The target is a DUF892 family protein from Chryseobacterium, or possibly one domain of it. Its site is a mostly helical surface of mixed hydrophobic, polar and charged residues, approached here by a 68-residue minibinder with two helices.

Target: MITKTTNNNTPHQIGSMTKSFPVKKNEVKNPYLYSFFITSLNIIYFAENDIVNFLEYMGKATVAEELREVLECQQLKAKKQVSHLKRIFKLLDEKPEKIESEFIKDILKENDKIMDSTERGSVKRDASFIIATQKILQYKMTTYKGLTELALTVGQDRVANLLEKILDVEKIYKY

Starting binder: MEEEEKEPIDLVKYFEDLQHSFIKFADKAADKGKNPEEVFEKAFDFMDSLQKIIIRILQKADEKAEKE

Predicted complex (target, then binder):
């Protein structure tokens, strides 16, 4: 089976000739809202994984020890959030499905331009890395706030509690 | 139904586009010498309000589908 596009409950993408695994759709209350929630979770989950790799890349490209320490701290935070999101998918009995984040794509593109036009250890490059981390922080805070509200609205209180803890960690490093 | 591109995934992509654009605008405003903490706080509050509107829209869509 290639797809299940017979009506508007198509989850997304191409199925194989093998039938999709059975899923009991009558278990989902408010299916449109729940689908929005799961799609948003998928986006942030893969975004956090990309952020981990990006922060490592920036850390290797910086000379200033104080900046490297900040980038490493932010990377450890992102790794922790990946672990929390894995637990959230498990609690929901959902499998992560990759959906690209336009935010991450643009951050990577901006960084490529900075790397091409600056020298290692320059003030301009270091400032651009700091700005990138601030944009990432704002993206994560607004995303996790929204996910917490969505989880509460769909009646997933345990998931909402985990998402709120994630948001609280992000706020600590707001400075 | 023919408008399946308007399903939840399309709304999430649209929301992310707005989120991205607003963060860029807030960042640019802060760079022009405005209080950066105040600008980012207002941006956060605005995005929070948009999320609540989207939730209401999706709740209404779910209610309509249930009544068929």
């Amino acid at each position: 089976m290639i797809t299940k596009t017979t009506n508007n409950n198509t989850p997304h993408q191409i199925g194989s000739m093998t039938k999709s695994f059975p899923v009991k759709k009558n278990e989902v209350k408010n299916p449109y809202l729940y689908s929005f929630f799961i799609t948003s979770l998928n986006i942030i989950y893969f975004a956090e994984n990309d952020i981990v790799n990006f922060l490592e890349y920036m850390g290797k490209a910086t000379v200033a020890e104080e900046l490297r320490e900040v980038l490493e701290c932010q990377q450890l935070k992102a790794k922790k959030q990946v672990s929390h999101l894995k637990r959230i998918f498990k609690l929901l009995d959902e499998k992560p499905e990759k959906i690209e984040s336009e935010f991450i794509k643009d951050i990577l593109k901006e960084n490529d331009k900075i790397m091409d036009s600056t020298e290692r250890g320059s003030v301009k490059r270091d400032a651009s890395f700091i700005i990138a981390t601030q944009k990432i922080l704002q993206y994560k805070m607004t995303t996790y706030k929204g996910l917490t509200e969505l989880a509460l609205t769909v009646g997933q209180d345990r998931v909402a509690n985990l998402l709120e803890k994630i948001l609280d960690v992000e706020k600590i490093y707001k400075y | 139904m023919e408008e399946e591109e308007k399903e939840p995934i399309d709304l999430v992509k649209y929301f992310e586009d707005l989120q991205h654009s607003f963060i860029k605008f807030a960042d640019k405003a802060a760079d022009k010498g405005k209080n950066p903490e105040e600008v980012f706080e207002k941006a956060f509050d605005f995005m929070d309000s948009l999320q609540k509107i989207i939730i209401r829209i999706l709740q209404k869509a779910d209610e309509k589908a249930e009544k068929e």

All structures and binding outcomes here were computed, and none was measured.

The first step was p.Asp27Asn, in the binder's first helix, where the aspartate formed a salt bridge with target Lys135. Predicted affinity was essentially unchanged, and the start remained the working design. The asparagine hydrogen-bonded to target Gln138, perhaps offsetting the lost charge pair.

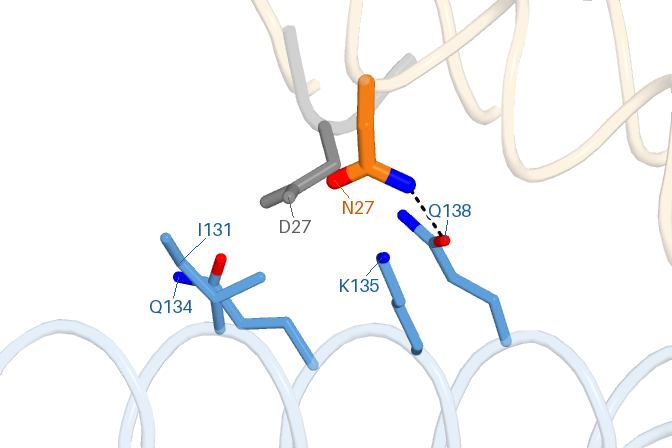
The p.Asp27Asn swap near target Lys135 and Gln138, with the old side chain gray, the new one orange and target residues blue. Here and below, any dashes link polar atoms that lie close in one sampled model; only those that persist from model to model count as bonds in the text.

Next came p.Ile23Leu/p.Asp27Asn/p.Pro36Arg. Ile23 lay against target Gln138 and Tyr139, Asp27 paired with Lys135, and the binder's Pro36 had no steady contact. The set was expected to make little difference and was dropped. Leu23 and Asn27 both met target Gln138, while Arg36 only grazed the surface, apparently adding little.

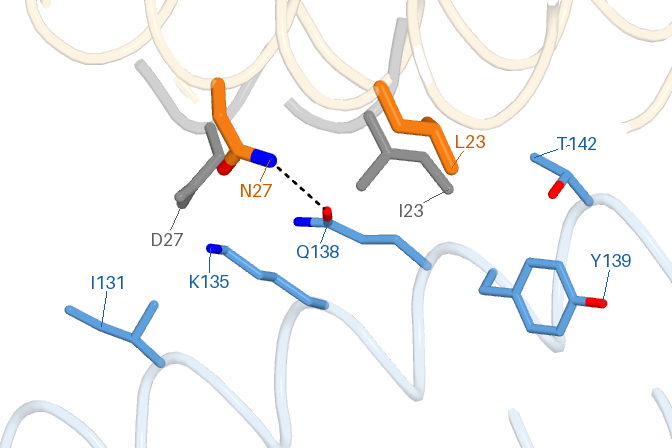
The p.Ile23Leu/p.Asp27Asn swaps with target Lys135, Gln138 and Tyr139.

In the second helix, p.Phe44Tyr/p.Lys52Arg/p.Ile54Gln altered a ring resting on target Met141, Thr142 and Lys145, a lysine brushing Glu149, and an isoleucine against Phe36. Predicted affinity fell. No reliable pose emerged; adding polar groups at hydrophobic contacts may have been costly, but no swap could be singled out.

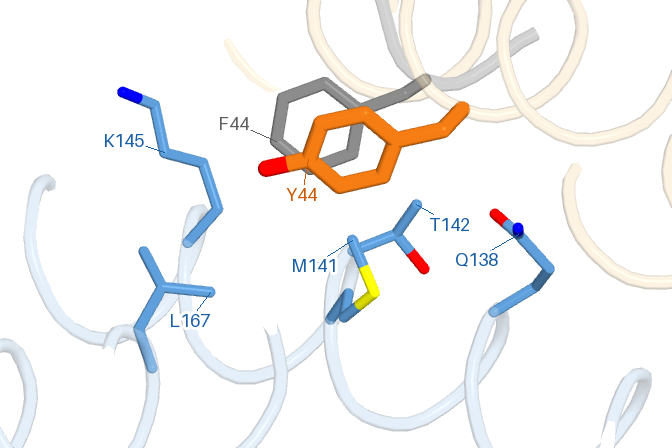
The p.Phe44Tyr swap with target Met141, Thr142 and Lys145.

The fourth step was p.Val12Arg/p.Ile23Leu/p.Gln51Met. Val12 touched target Phe36, Thr39 and Ser40, Ile23 touched Gln138 and Tyr139, and Gln51 lay over Gly146. Predicted affinity rose sharply, making this the working design. Arg12 kept the valine's partners, reached target Ile43 and hydrogen-bonded to Ser40. Leu23 settled against target Phe103, Lys135 and Gln138, while Met51 spanned Phe36, Gly146 and Leu150. Longer, flexible side chains at 12 and 51 plausibly covered more hydrophobic surface, though the credit belongs to the set.

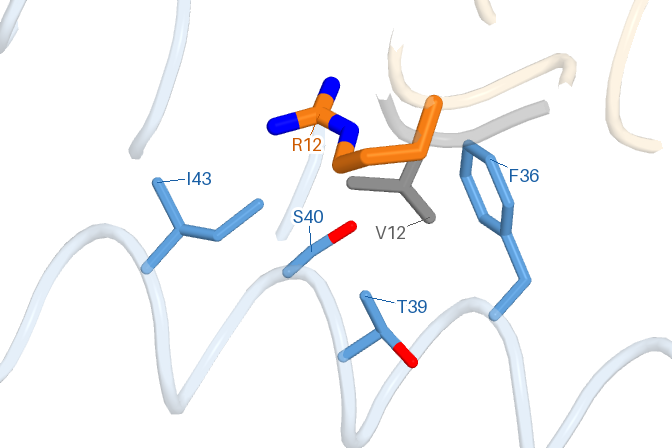
The p.Val12Arg swap with target Phe36, Thr39, Ser40 and Ile43.

Then p.Arg12Asn/p.Leu23Tyr/p.Met47Asp replaced the arginine at target Ser40, the leucine beside Phe103 and a methionine resting on Thr142. This was expected to hurt badly. The binder could not be placed with confidence; shorter reach at 12, crowding at 23 or a buried charge at 47 could each have contributed.

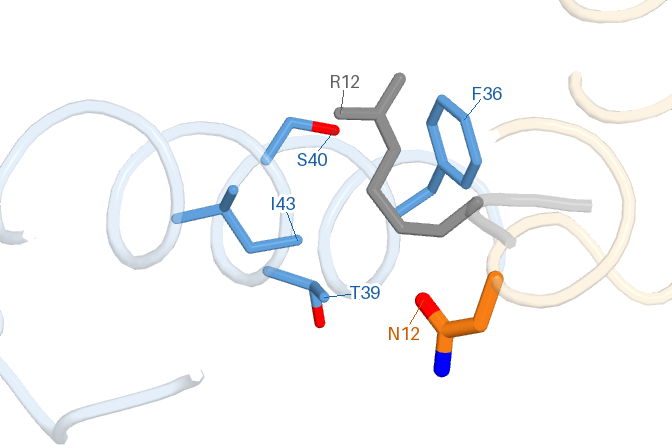
The p.Arg12Asn swap laid onto the earlier pose, with target Phe36, Thr39, Ser40 and Ile43.

With p.Leu23Glu/p.Glu37Val/p.Phe40Ser, the same leucine changed alongside Glu37, which had no steady partner, and Phe40, which lay on target Gln134 and Gln138. Predicted affinity fell steeply. The pose was unresolved, possibly because hydrophobic side chains at both 23 and 40 had been lost.

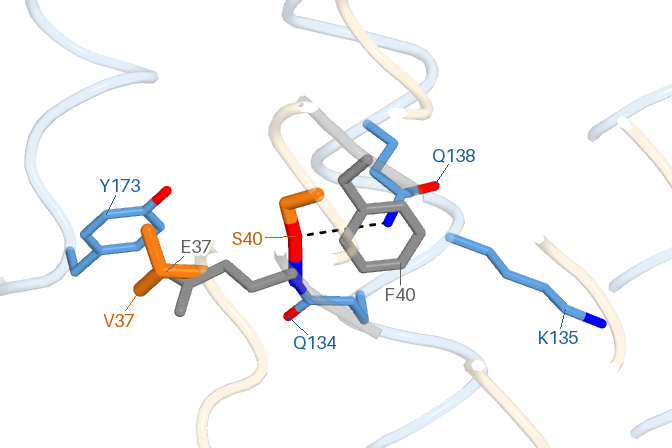
The p.Phe40Ser/p.Glu37Val swaps near target Gln134, Lys135 and Gln138.

The single swap p.Asp48Ala removed a carboxylate that paired with target Lys145 but also sat near the like-charged Glu149. A large fall in predicted affinity followed. No dependable pose remained, suggesting that the salt bridge mattered more than the nearby repulsion.

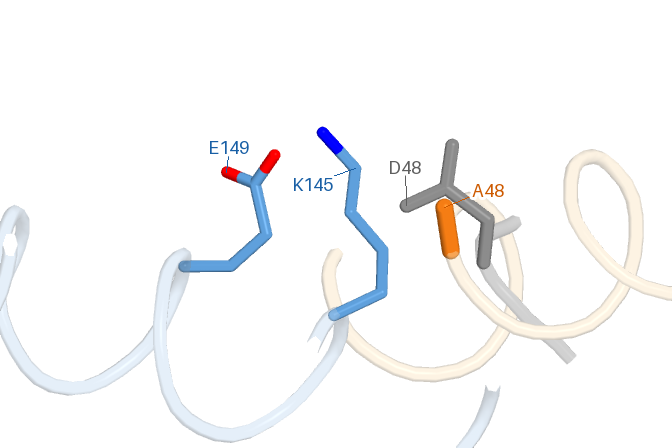
The p.Asp48Ala swap with target Lys145 and Glu149.

Toward the end of the second helix, p.Asp62Tyr replaced an aspartate nestled against target Asn30, Pro31 and Tyr32, hydrogen-bonding to the backbone of Tyr32 and Leu33. It was expected to hurt severely, and left the binding mode uncertain. A small carboxylate suits exposed backbone amides at the start of a helix, an arrangement tyrosine probably could not reproduce.

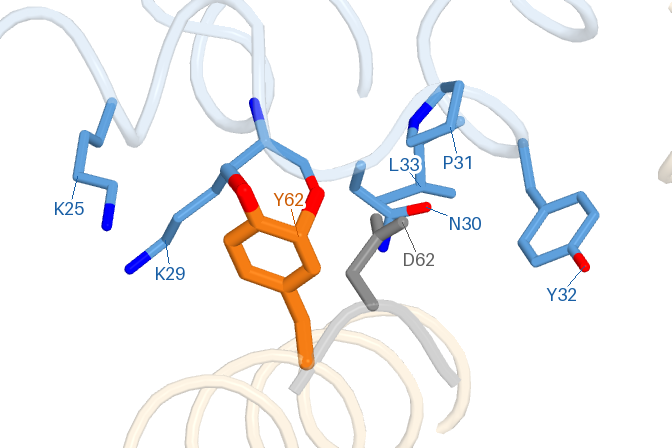
The p.Asp62Tyr swap with target Asn30, Pro31, Tyr32 and Leu33.

The ninth step, p.Glu37Arg/p.Phe44Asn/p.Asp48Gln, changed the unengaged Glu37, the ring over target Met141, Thr142 and Lys145, and the aspartate paired with Lys145. Predicted affinity fell far below the working design's. Arg37 found no partner, while Asn44 and Gln48 hydrogen-bonded to target Thr142, which lost its bond to binder Gln19. The new bonds seemingly could not replace aromatic packing and a salt bridge.

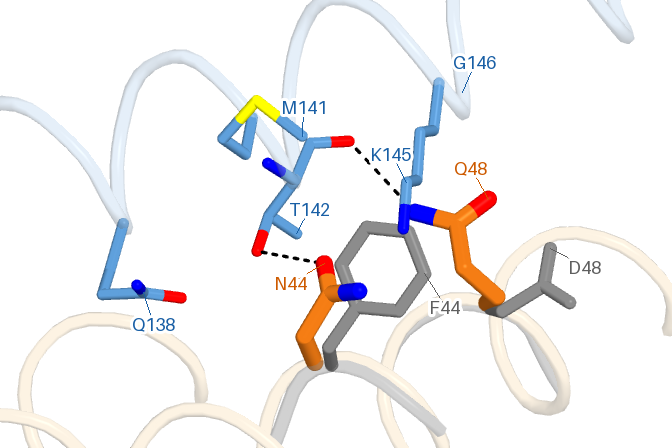
The p.Phe44Asn/p.Asp48Gln swaps with target Met141, Thr142 and Lys145, the old binder laid onto the new pose.

In p.Asp27Asn/p.Met51Ala/p.Leu58Phe, the outgoing residues were the partner of target Lys135, the methionine spanning Phe36, Gly146 and Leu150, and a leucine against Leu33 and Phe36. The combination was expected to hurt greatly, and gave no trustworthy pose. Since Asn27 had been tolerated earlier, a cavity at 51 or crowding at 58 seemed likelier causes.

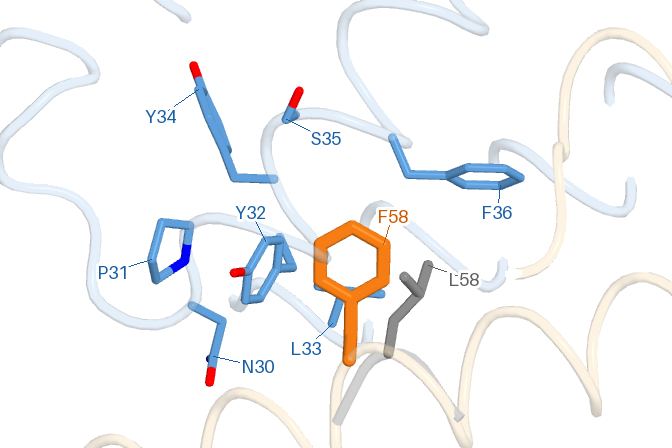
The p.Leu58Phe swap laid onto the earlier pose, with target Tyr32, Leu33 and Phe36.

Next, p.Ala43Thr enlarged a binder residue that only skimmed target Gln138 and Thr142. Predicted affinity rose, and the swap joined the working design. Thr43 itself made no steady contact, but binder Phe40 now reached target Met141 and Thr142, and Leu23 traded Lys135 for Tyr139. The benefit may have come indirectly, through repacking of neighbors.

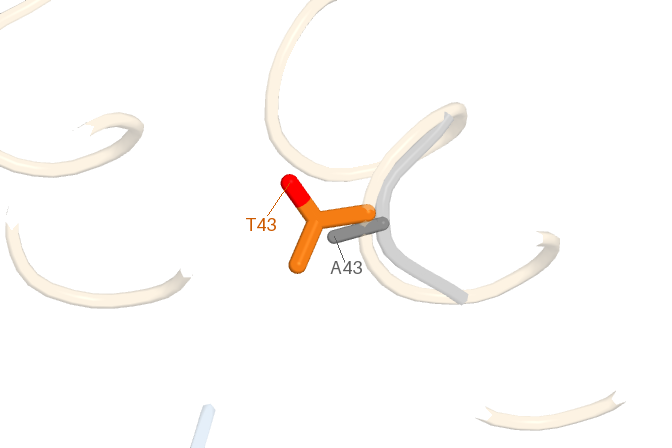
The p.Ala43Thr swap, the old binder laid onto the new pose, with no target residue close enough to draw.

The twelfth step was p.Glu5Asp/p.Asp27Asn/p.Phe40Ser. Glu5, in the binder's opening loop, had no steady contact; Asp27 paired with target Lys135, and Phe40 covered Gln138, Met141 and Thr142. Predicted affinity fell heavily. The binder shifted, Asp5 stayed unengaged, Asn27 touched Lys135 without a salt bridge, and Ser40 hardly reached Gln138. Losing the ring was the likeliest cause.

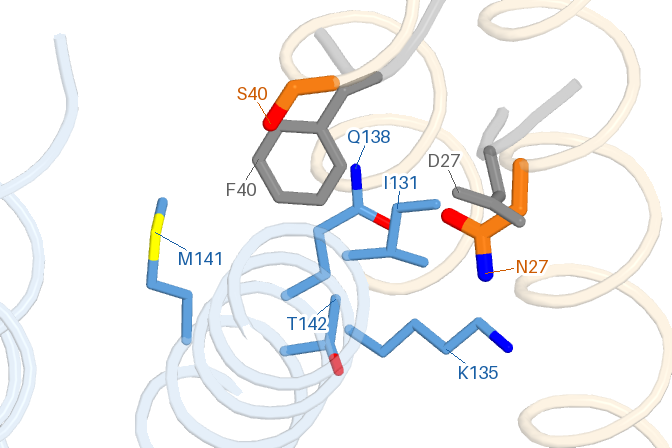
The p.Phe40Ser/p.Asp27Asn swaps with target Lys135, Gln138, Met141 and Thr142.

On its own, p.Phe44Asp exchanged the ring on target Met141, Thr142 and Lys145 for a carboxylate. This was expected to hurt a great deal. The pose moved, Asp44 made only glancing contacts, and binder Phe40 lost target Thr142. Despite the nearby lysine, this patch appeared to need nonpolar bulk.

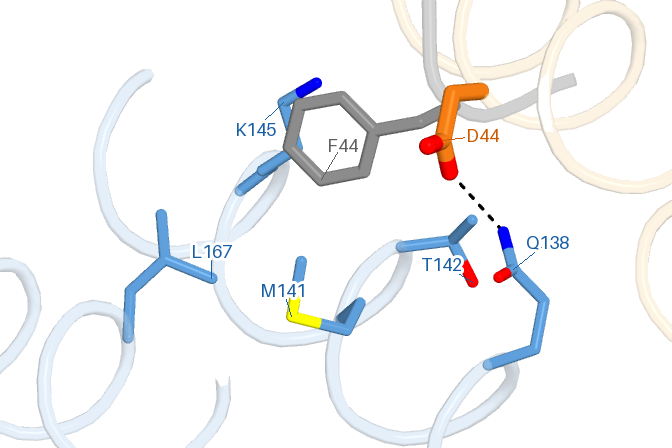
The p.Phe44Asp swap with target Met141, Thr142 and Lys145.

Then came p.Glu5Asp/p.Ala26Met/p.Phe40Ser, involving the free loop glutamate, an alanine just brushing target Gln138, and the ring across Gln138, Met141 and Thr142. Predicted affinity fell, so the working design stood. In a shifted pose, Asp5 remained free, Met26 lay against target Gln134 and Lys135, and binder Ser40 hydrogen-bonded to Gln138. These contacts may have partly compensated for the missing ring.

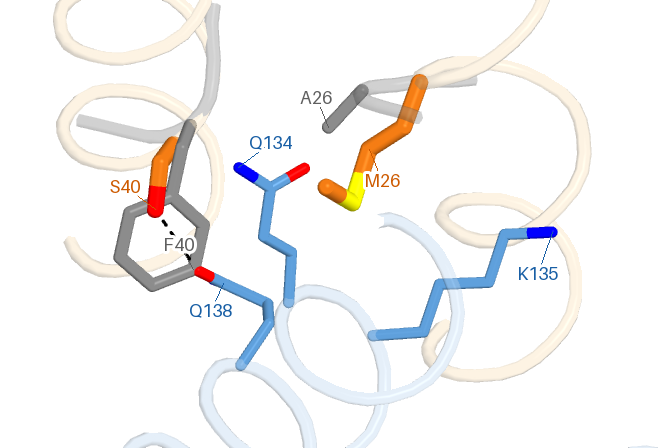
The p.Phe40Ser/p.Ala26Met swaps with target Gln134, Lys135 and Gln138, the old binder laid onto the new pose.

Back in the first helix, p.His20Leu/p.Phe22Met/p.Ala26Met replaced a histidine against target Phe103 and Asp106, a phenylalanine with no steady target contact, and the alanine near Gln138. The set was expected to help and was carried forward. Leu20 touched target Asp106, Met22 stayed off the interface, and Met26 rested on Gln138. Binder Lys24 also gained a salt bridge to target Asp106, and Phe40 reached Leu137. Fuller packing and the new charge pair could explain the gain, though no swap was isolated.

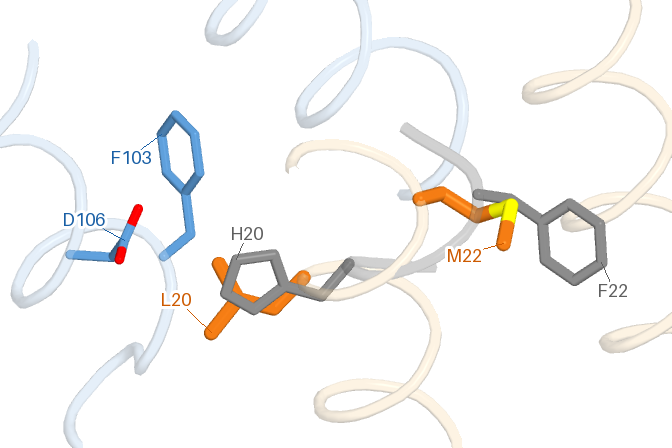
The p.His20Leu/p.Phe22Met swaps with target Phe103 and Asp106.

The swap p.Gln59Arg lengthened a side chain lying on target Thr153. Predicted affinity held about level, and the glutamine stayed. Arg59 only brushed target Leu33 and Thr153, suggesting a tolerant edge position.

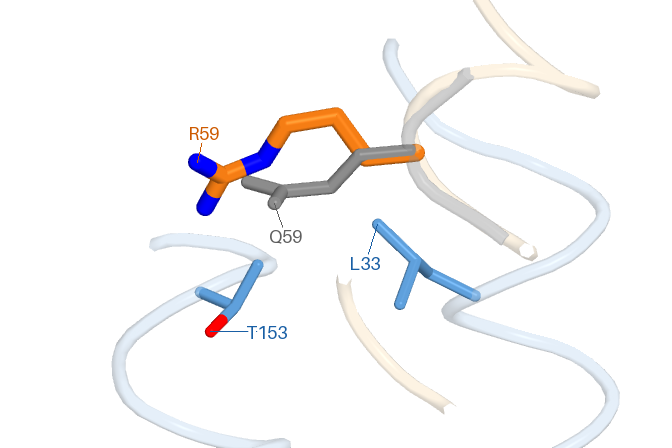
The p.Gln59Arg swap with target Leu33 and Thr153.

The best design overall carried p.Val12Arg/p.His20Leu/p.Phe22Met/p.Ile23Leu/p.Ala26Met/p.Ala43Thr/p.Gln51Met, with a confidently modelled interface and predicted affinity far above the start's.

Final binder: MEEEEKEPIDLRKYFEDLQLSMLKFMDKAADKGKNPEEVFEKTFDFMDSLMKIIIRILQKADEKAEKE

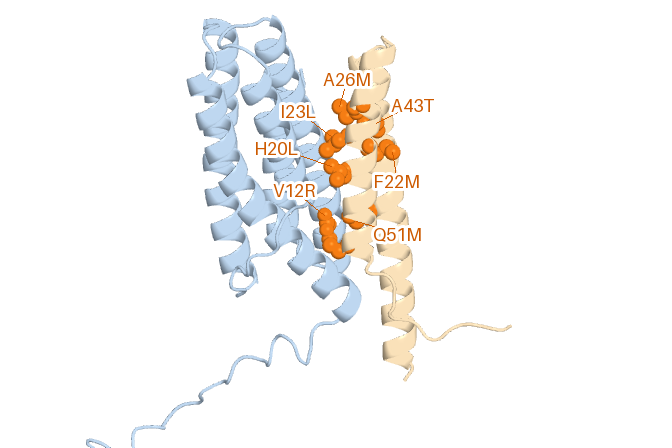
The final complex, target pale blue and binder pale orange, with side chains that differ from the start as orange spheres.

The predictions favor a binder that covers two patches with hydrophobic side chains. Around target Leu33, Phe36 and Leu150, that meant binder Met51, Ile54, Ile55 and Leu58, flanked by a long Arg12 reaching target Ser40. Along target Gln138 to Lys145, it meant phenylalanines at binder positions 40 and 44, supported by Leu23, Met26 and Met47, with a small threonine at 43. Many of these preferences rest on grouped swaps or contacts alone.

Single swaps supported keeping aspartates at binder 48, facing target Lys145, and 62, facing the backbone of Tyr32 and Leu33. Binder Lys24 added a charge pair with target Asp106, while positions 27 and 59 accepted the polar alternatives tried. The predictions argue against small polar residues at 40 or 44, even when they form hydrogen bonds, and against removing the charge at 48 or putting a bulky ring at 62.